The starting design was a 65-residue minibinder set against spermidine N(1)-acetyltransferase from Bacillaceae. Its fourth strand paired with a strand of the target, while its first helix lay across the neighboring side chains.

Target sequence: MNIRLLAKEDADVYFELRLRALKDHPESFILSYEEEYEKEIADIRNYFPSSQSEFVVGAFMESQLVGIVGFQQQKPLKVQHKGDIWGMYVAPEARGKGLGKKLLKAAVEQAFSKTNVLQIYLAVAAKNEGAKALYKSLGFTSYAYEKRALQVDGEFIDEEHMVLSIKSL

Starting binder sequence: MIDFDDLDARELPYLRVMRLFARRRGRSIDDAYWEDNALYVRFDNGRWYRIYREDGLFIIERVDD

All structures and effects described here were predicted by computation and judged at the binding interface, not measured. Each variant was made from the parent, meaning the best design up to that point.

The first variant, Val17Trp/Leu20Tyr/Phe21Asn, altered the binder's helix. Val17 had grazed the target's Tyr143, Leu20 had rested on its Tyr121 and Tyr143, and Phe21 on its Glu146 and His161. The combination was predicted to be strongly deleterious. No reliable binding arrangement emerged, so contacts could not explain the loss.

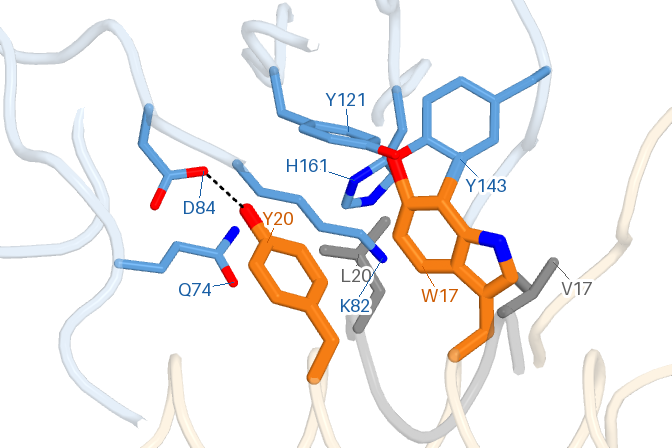
Leu20Tyr and Val17Trp are shown with old side chains in gray, new ones in orange, and target residues, including Tyr121 and Tyr143, in blue. Dashes in these pictures mark polar contacts in a single prediction; the text goes by what most predictions agree on, which may be fewer bonds.

Phe21Leu alone replaced the ring lying against the target's Glu146 and His161. It was computed to be favorable, and this variant became the parent. Leucine kept only the Glu146 contact, but binder residues Val17 and Leu20 now packed against target Tyr143 and Lys82, respectively, and Arg25 gained a salt bridge to target Glu159. The smaller side chain may have let the helix settle more closely.

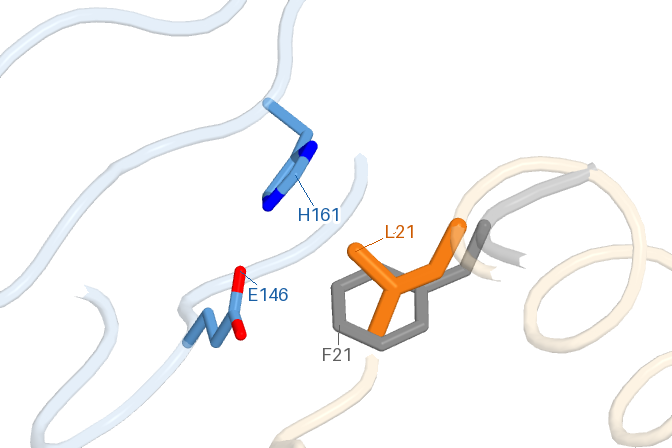
Phe21Leu is shown beside target Glu146 and His161.

Val17Trp enlarged a helix residue that touched target Tyr143. The result was expected to be a much weaker binder. Tryptophan reached target Tyr121 as well as Tyr143, but binder Leu20 lost touch with target Lys82, suggesting that the bulk disturbed the seating of the helix.

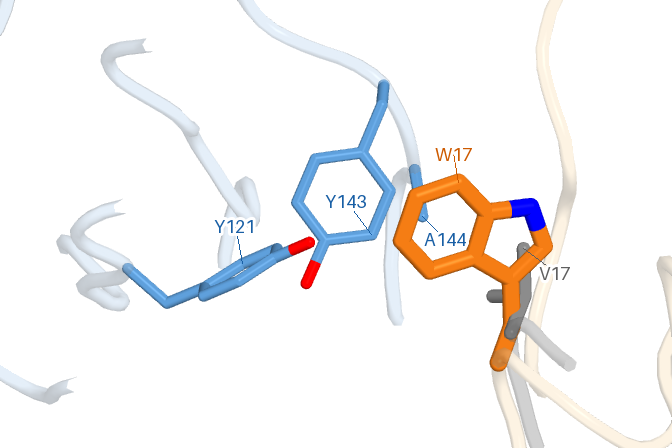
Val17Trp appears with target Tyr121, Tyr143 and Ala144.

Arg25Phe/Leu57Asp/Glu61Gln changed both the helix and the pairing strand. Arg25 had touched target Ile30 and formed salt bridges with Glu146 and Glu159; Leu57 had lain against target Ser142 and Tyr143; and Glu61 had paired with target Lys147. This set was computed to be highly unfavorable, and it gave no dependable model of the complex. Removing charged partners while placing a carboxylate at a packing site was a plausible cause.

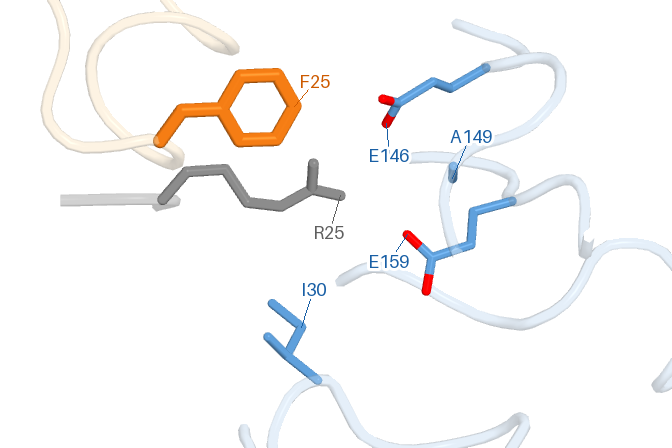
Arg25Phe is shown near target Ile30, Glu146 and Glu159.

Next came Leu20Gln/Arg23His/Ala32Gly. In the helix, Leu20 had contacted target Lys82, Tyr121 and Tyr143, and Arg23 had hydrogen-bonded to target Gln74 and touched Val79; Ala32, in the first strand, had no lasting contact. Predicted to be beneficial, these mutations joined Phe21Leu in the parent. Gln20 hydrogen-bonded to target Gln74 and Asp84 while staying against Tyr121, and His23 touched the same Gln74 and bonded to Asp84. Polar side chains probably suited this polar patch, although no single mutation could be credited.

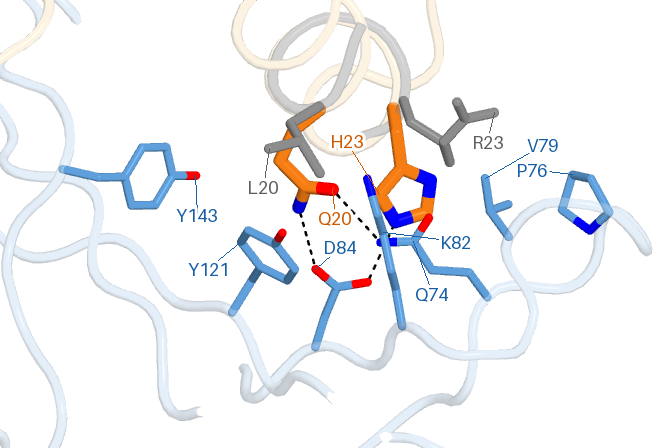
Leu20Gln and Arg23His are shown among target residues including Gln74, Lys82, Asp84 and Tyr121.

In Val17Ile/Arg24Tyr/Ile60Leu, the old residues had touched target Tyr143, Ala123 and Glu146, respectively, with Ile60 also pairing through its backbone with target Tyr145 and Lys147. The variant was expected to be a weaker binder. Those contacts survived and Tyr24 added target Ile30 and His161, but among other shifts, binder Gln20 lost its bond to target Asp84 and Leu21 left target Glu146. The gains apparently did not repay the losses.

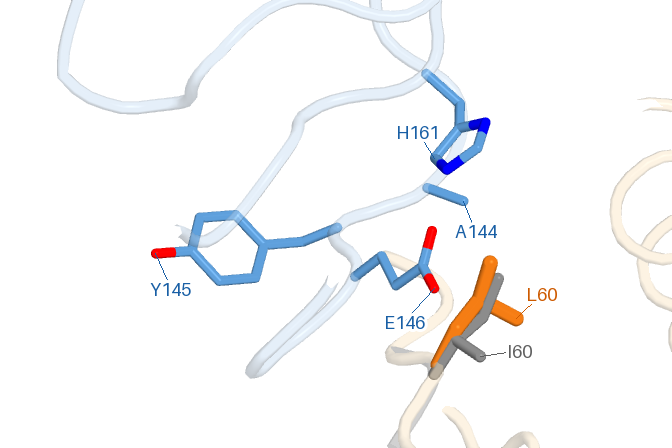
Ile60Leu appears with target Ala144, Tyr145, Glu146 and His161.

Phe58His changed a strand residue that rested on target Ala144 and made backbone hydrogen bonds with Tyr143 and Tyr145. It was predicted to be neutral, so the parent was retained. Histidine preserved these contacts and added a bond to the Tyr143 backbone, suggesting that pairing mattered more here than the kind of ring.

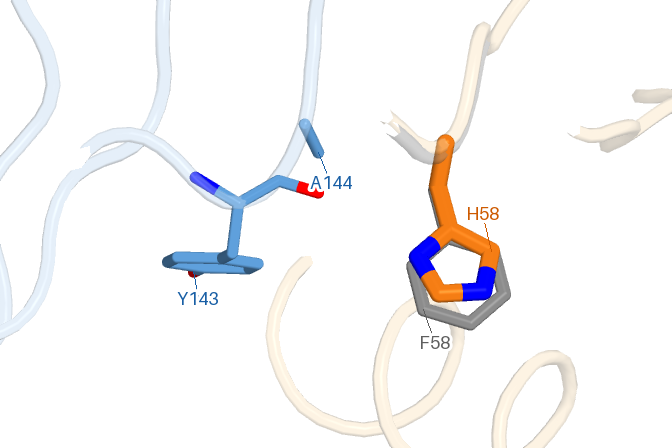
Phe58His is shown beside target Tyr143 and Ala144.

Arg53Phe, in the third strand, replaced a residue with no persistent target contact. The computed effect was negligible, as might be expected given that phenylalanine also found no partner.

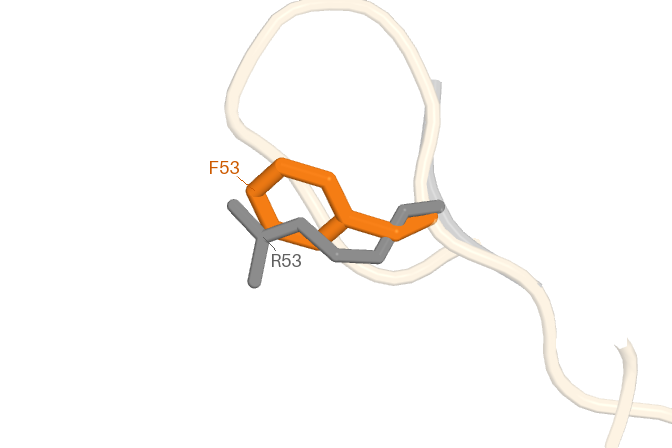
Arg53Phe is shown with no target residue close enough to draw.

Tyr52Asn/Leu57Ile/Phe58Tyr involved residues that had, respectively, hydrogen-bonded to target Lys147, touched its Ser142 and Tyr143, and paired with its strand. Together they were predicted to be neutral and were not kept. Asn52 lost the bond, Ile57 lay against target Tyr143 and Ala144, and Tyr58 maintained the pairing, which may explain the tolerance.

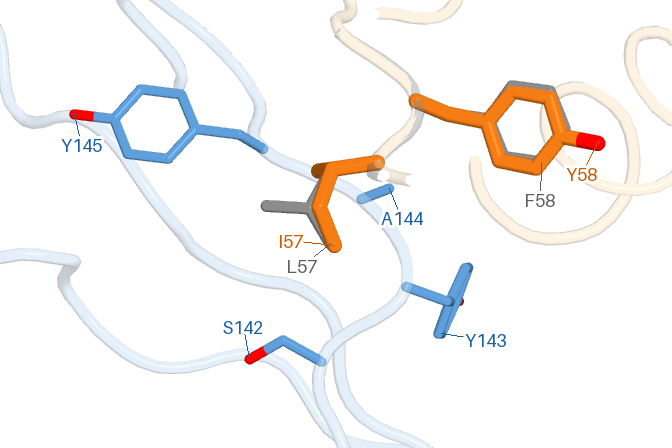
Phe58Tyr and Leu57Ile appear along target residues Ser142 to Tyr145.

Arg25Tyr exchanged the helix residue that touched target Ile30 and formed salt bridges with Glu146 and Glu159. The variant was expected to bind about as well as the parent, which stayed in place. Tyrosine packed against target Ile30 and Glu146 and hydrogen-bonded to Glu146 and the Ala149 backbone. Binder Arg24 took over the bridge to target Glu159, probably helping to compensate.

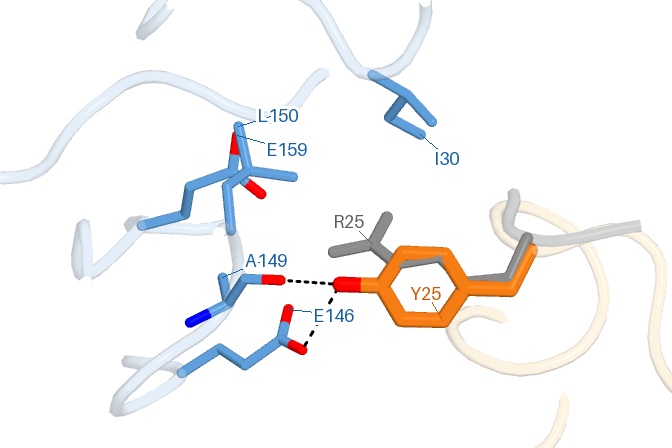
Arg25Tyr is shown with target Ile30, Glu146, Ala149 and Glu159.

Before Leu21Glu/Arg24Tyr/Asp65Glu, Leu21 had touched target Glu146, Arg24 had touched target Ala123, and the terminal Asp65 had only brushed target Arg148. The set was computed to be neutral and was not adopted. Glu21 hydrogen-bonded to target His161 but sat near the like-charged Glu146, while Tyr24 contacted target Ile30, Ala123 and His161 and bonded to Glu159. Glu65 stayed free. The new bonds may have offset the repulsion and the loss of binder Arg25's bridge to target Glu159.

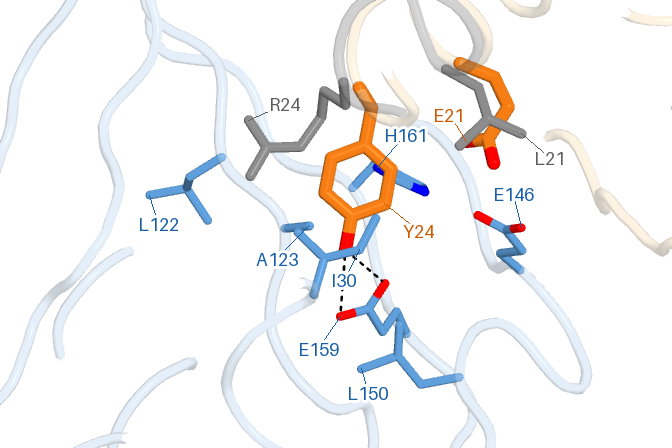
Arg24Tyr and Leu21Glu appear near target Ile30, Ala123, Glu146, Glu159 and His161.

Gln20Lys replaced the amide that bonded to target Gln74 and Asp84 and lay against Tyr121. This mutation was predicted to be severely deleterious. Lysine touched target Tyr121 and Tyr143 but made neither hydrogen bond. An amide can both donate and accept such bonds, and a positive charge seemed a poor substitute, even with an aspartate nearby.

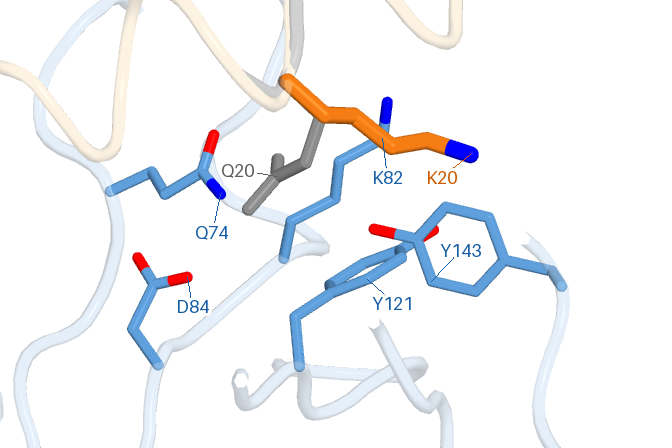
Gln20Lys is shown among target Gln74, Lys82, Asp84, Tyr121 and Tyr143.

Gln20Trp/Arg24Gln/Tyr52Gln changed that same glutamine, along with the residues contacting target Ala123 and Lys147. The outcome was computed to be unfavorable. Trp20 spread over target Gln74, Val79, Lys82 and Tyr121, and Gln52 made no lasting contact. Gln24 bonded to target Asp84, but binder positions 20 and 23 no longer did, so broader packing may have come at the expense of the polar network.

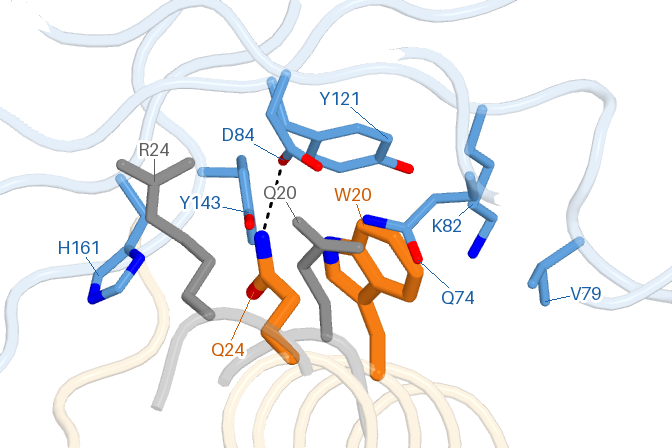
Gln20Trp and Arg24Gln appear with target Gln74, Val79, Lys82, Asp84 and Tyr121.

Ser28Glu altered a binder loop residue that had no regular partner on the target. It was predicted to be neutral and was left behind; the glutamate likewise engaged nothing.

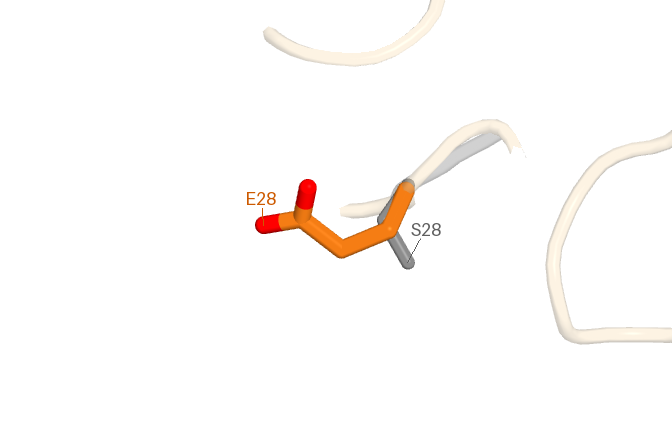
Ser28Glu is shown without target residues, none being close enough to draw.

In His23Tyr/Tyr52Glu/Ile60Phe, His23 had contacted target Gln74 and Asp84, Tyr52 had bonded to target Lys147, and Ile60 had paired with the target strand and touched its Glu146. A much weaker binder was expected. Tyr23 lay against target Gln74 and Pro76 and bonded to the Lys75 backbone, Glu52 found no partner, and Phe60 kept the pairing. Neither binder position 20 nor 23 now bonded to target Asp84, and Glu61 lost its bridge to target Lys147. These losses probably contributed.

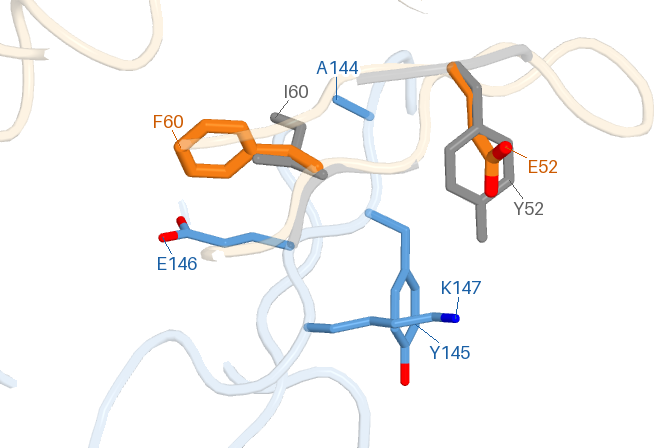
Ile60Phe and Tyr52Glu appear along target residues Ala144 to Lys147.

Gln20Arg/Arg25Lys/Phe58His replaced the partner of target Gln74 and Asp84, the arginine bridging target Glu146 and Glu159, and the ring on target Ala144. It was predicted to be deleterious. Arg20 bonded to target Tyr121 but approached the positive Lys82, and Lys25 bridged only to target Glu146. Because His58 kept the pairing and had been neutral alone, the helix mutations were the likelier cause.

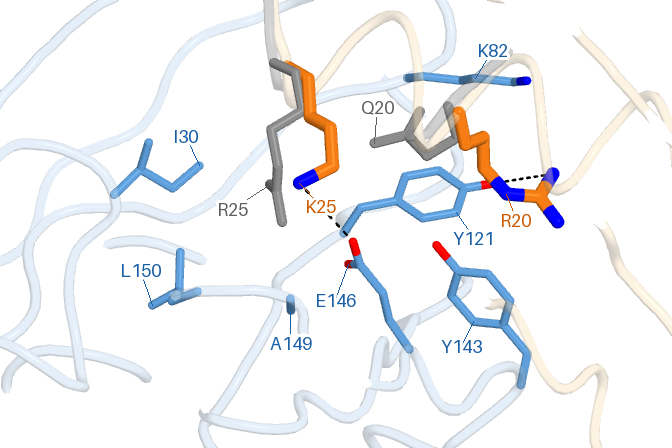
Gln20Arg and Arg25Lys are shown with target Lys82, Tyr121, Tyr143 and Glu146.

Leu21Ala/Arg25Pro/Phe58Arg changed two helix residues that met target Glu146 and the strand residue over target Ala144. The combination was computed to be very unfavorable, and the binder could not be placed with confidence. Proline, which lacks a backbone amide hydrogen, may have disrupted the helix, but its effect was not isolated.

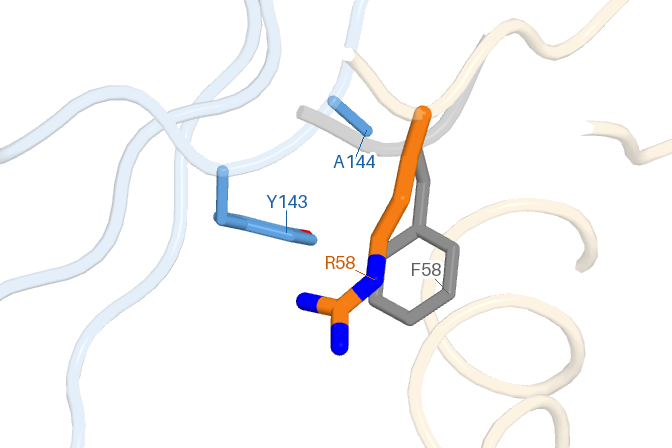
Phe58Arg appears beside target Tyr143 and Ala144.

Ile60His replaced the strand residue that paired with target Tyr145 and Lys147 and leaned on Glu146. This variant was expected to be a weaker binder. Histidine kept those contacts and reached target His161, but its neighbors rearranged: binder Leu21 left target Glu146, and Glu61 lost its bridge to target Lys147. Isoleucine, whose β-branched shape favors strands, may have supported this region better than histidine, leucine or phenylalanine.

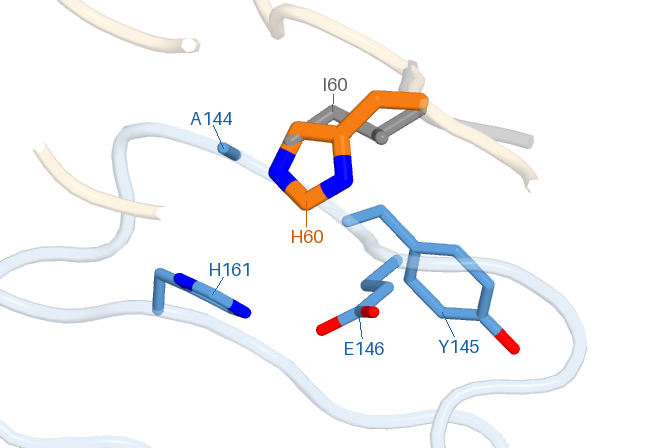
Ile60His is shown with target Ala144, Tyr145, Glu146 and His161.

Ala9Pro fell at a binder loop position with no sustained target contact. It was predicted to be neutral and was not retained, the proline also remaining outside the interface.

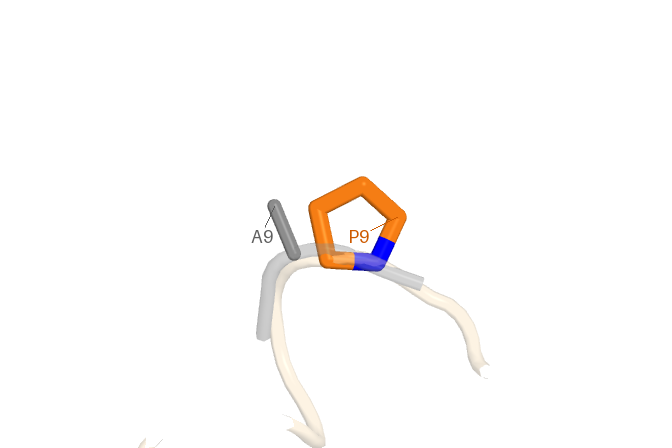
Ala9Pro is shown with no target residue within drawing range.

The best design overall was Leu20Gln/Phe21Leu/Arg23His/Ala32Gly. It had a confidently modelled interface and was expected to be a much stronger binder than the starting design.

Final binder sequence: MIDFDDLDARELPYLRVMRQLAHRRGRSIDDGYWEDNALYVRFDNGRWYRIYREDGLFIIERVDD

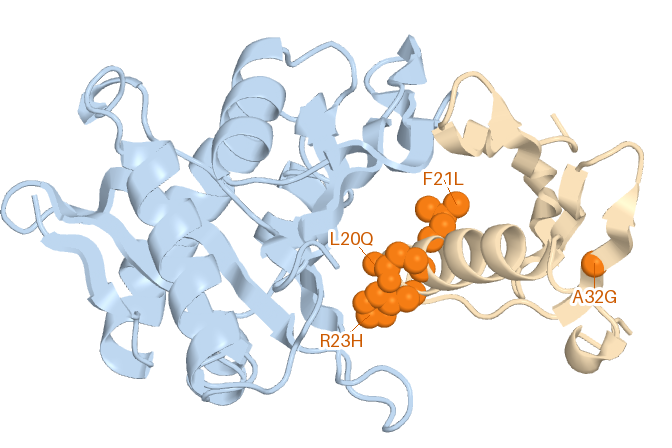
The final complex is shown with the target in pale blue, the binder in pale orange, and side chains that differ from the start as orange spheres.

The predictions favored a binder that joined strand pairing to a closely seated helix. Binder positions 58 and 60 supplied backbone bonds to target Tyr143, Tyr145 and Lys147. Position 58 accepted several aromatic rings, whereas position 60 did best with isoleucine. Nearby, the best design kept a hydrophobic residue at 57 and a glutamate at 61 facing target Lys147.

On the helix, the predictions favored compact aliphatic residues at 17 and 21, with glutamine at 20 and histidine at 23 to engage target Gln74 and Asp84. Position 25 suited arginine or tyrosine, either of which could make a polar contact with target Glu146. They disfavored tryptophan at 17, phenylalanine at 21, a positive charge at 20 and histidine at 60; large rings at 20 and proline at 25 were also suspect, though seen only in combinations. Single mutations away from the interface offered no predicted gain.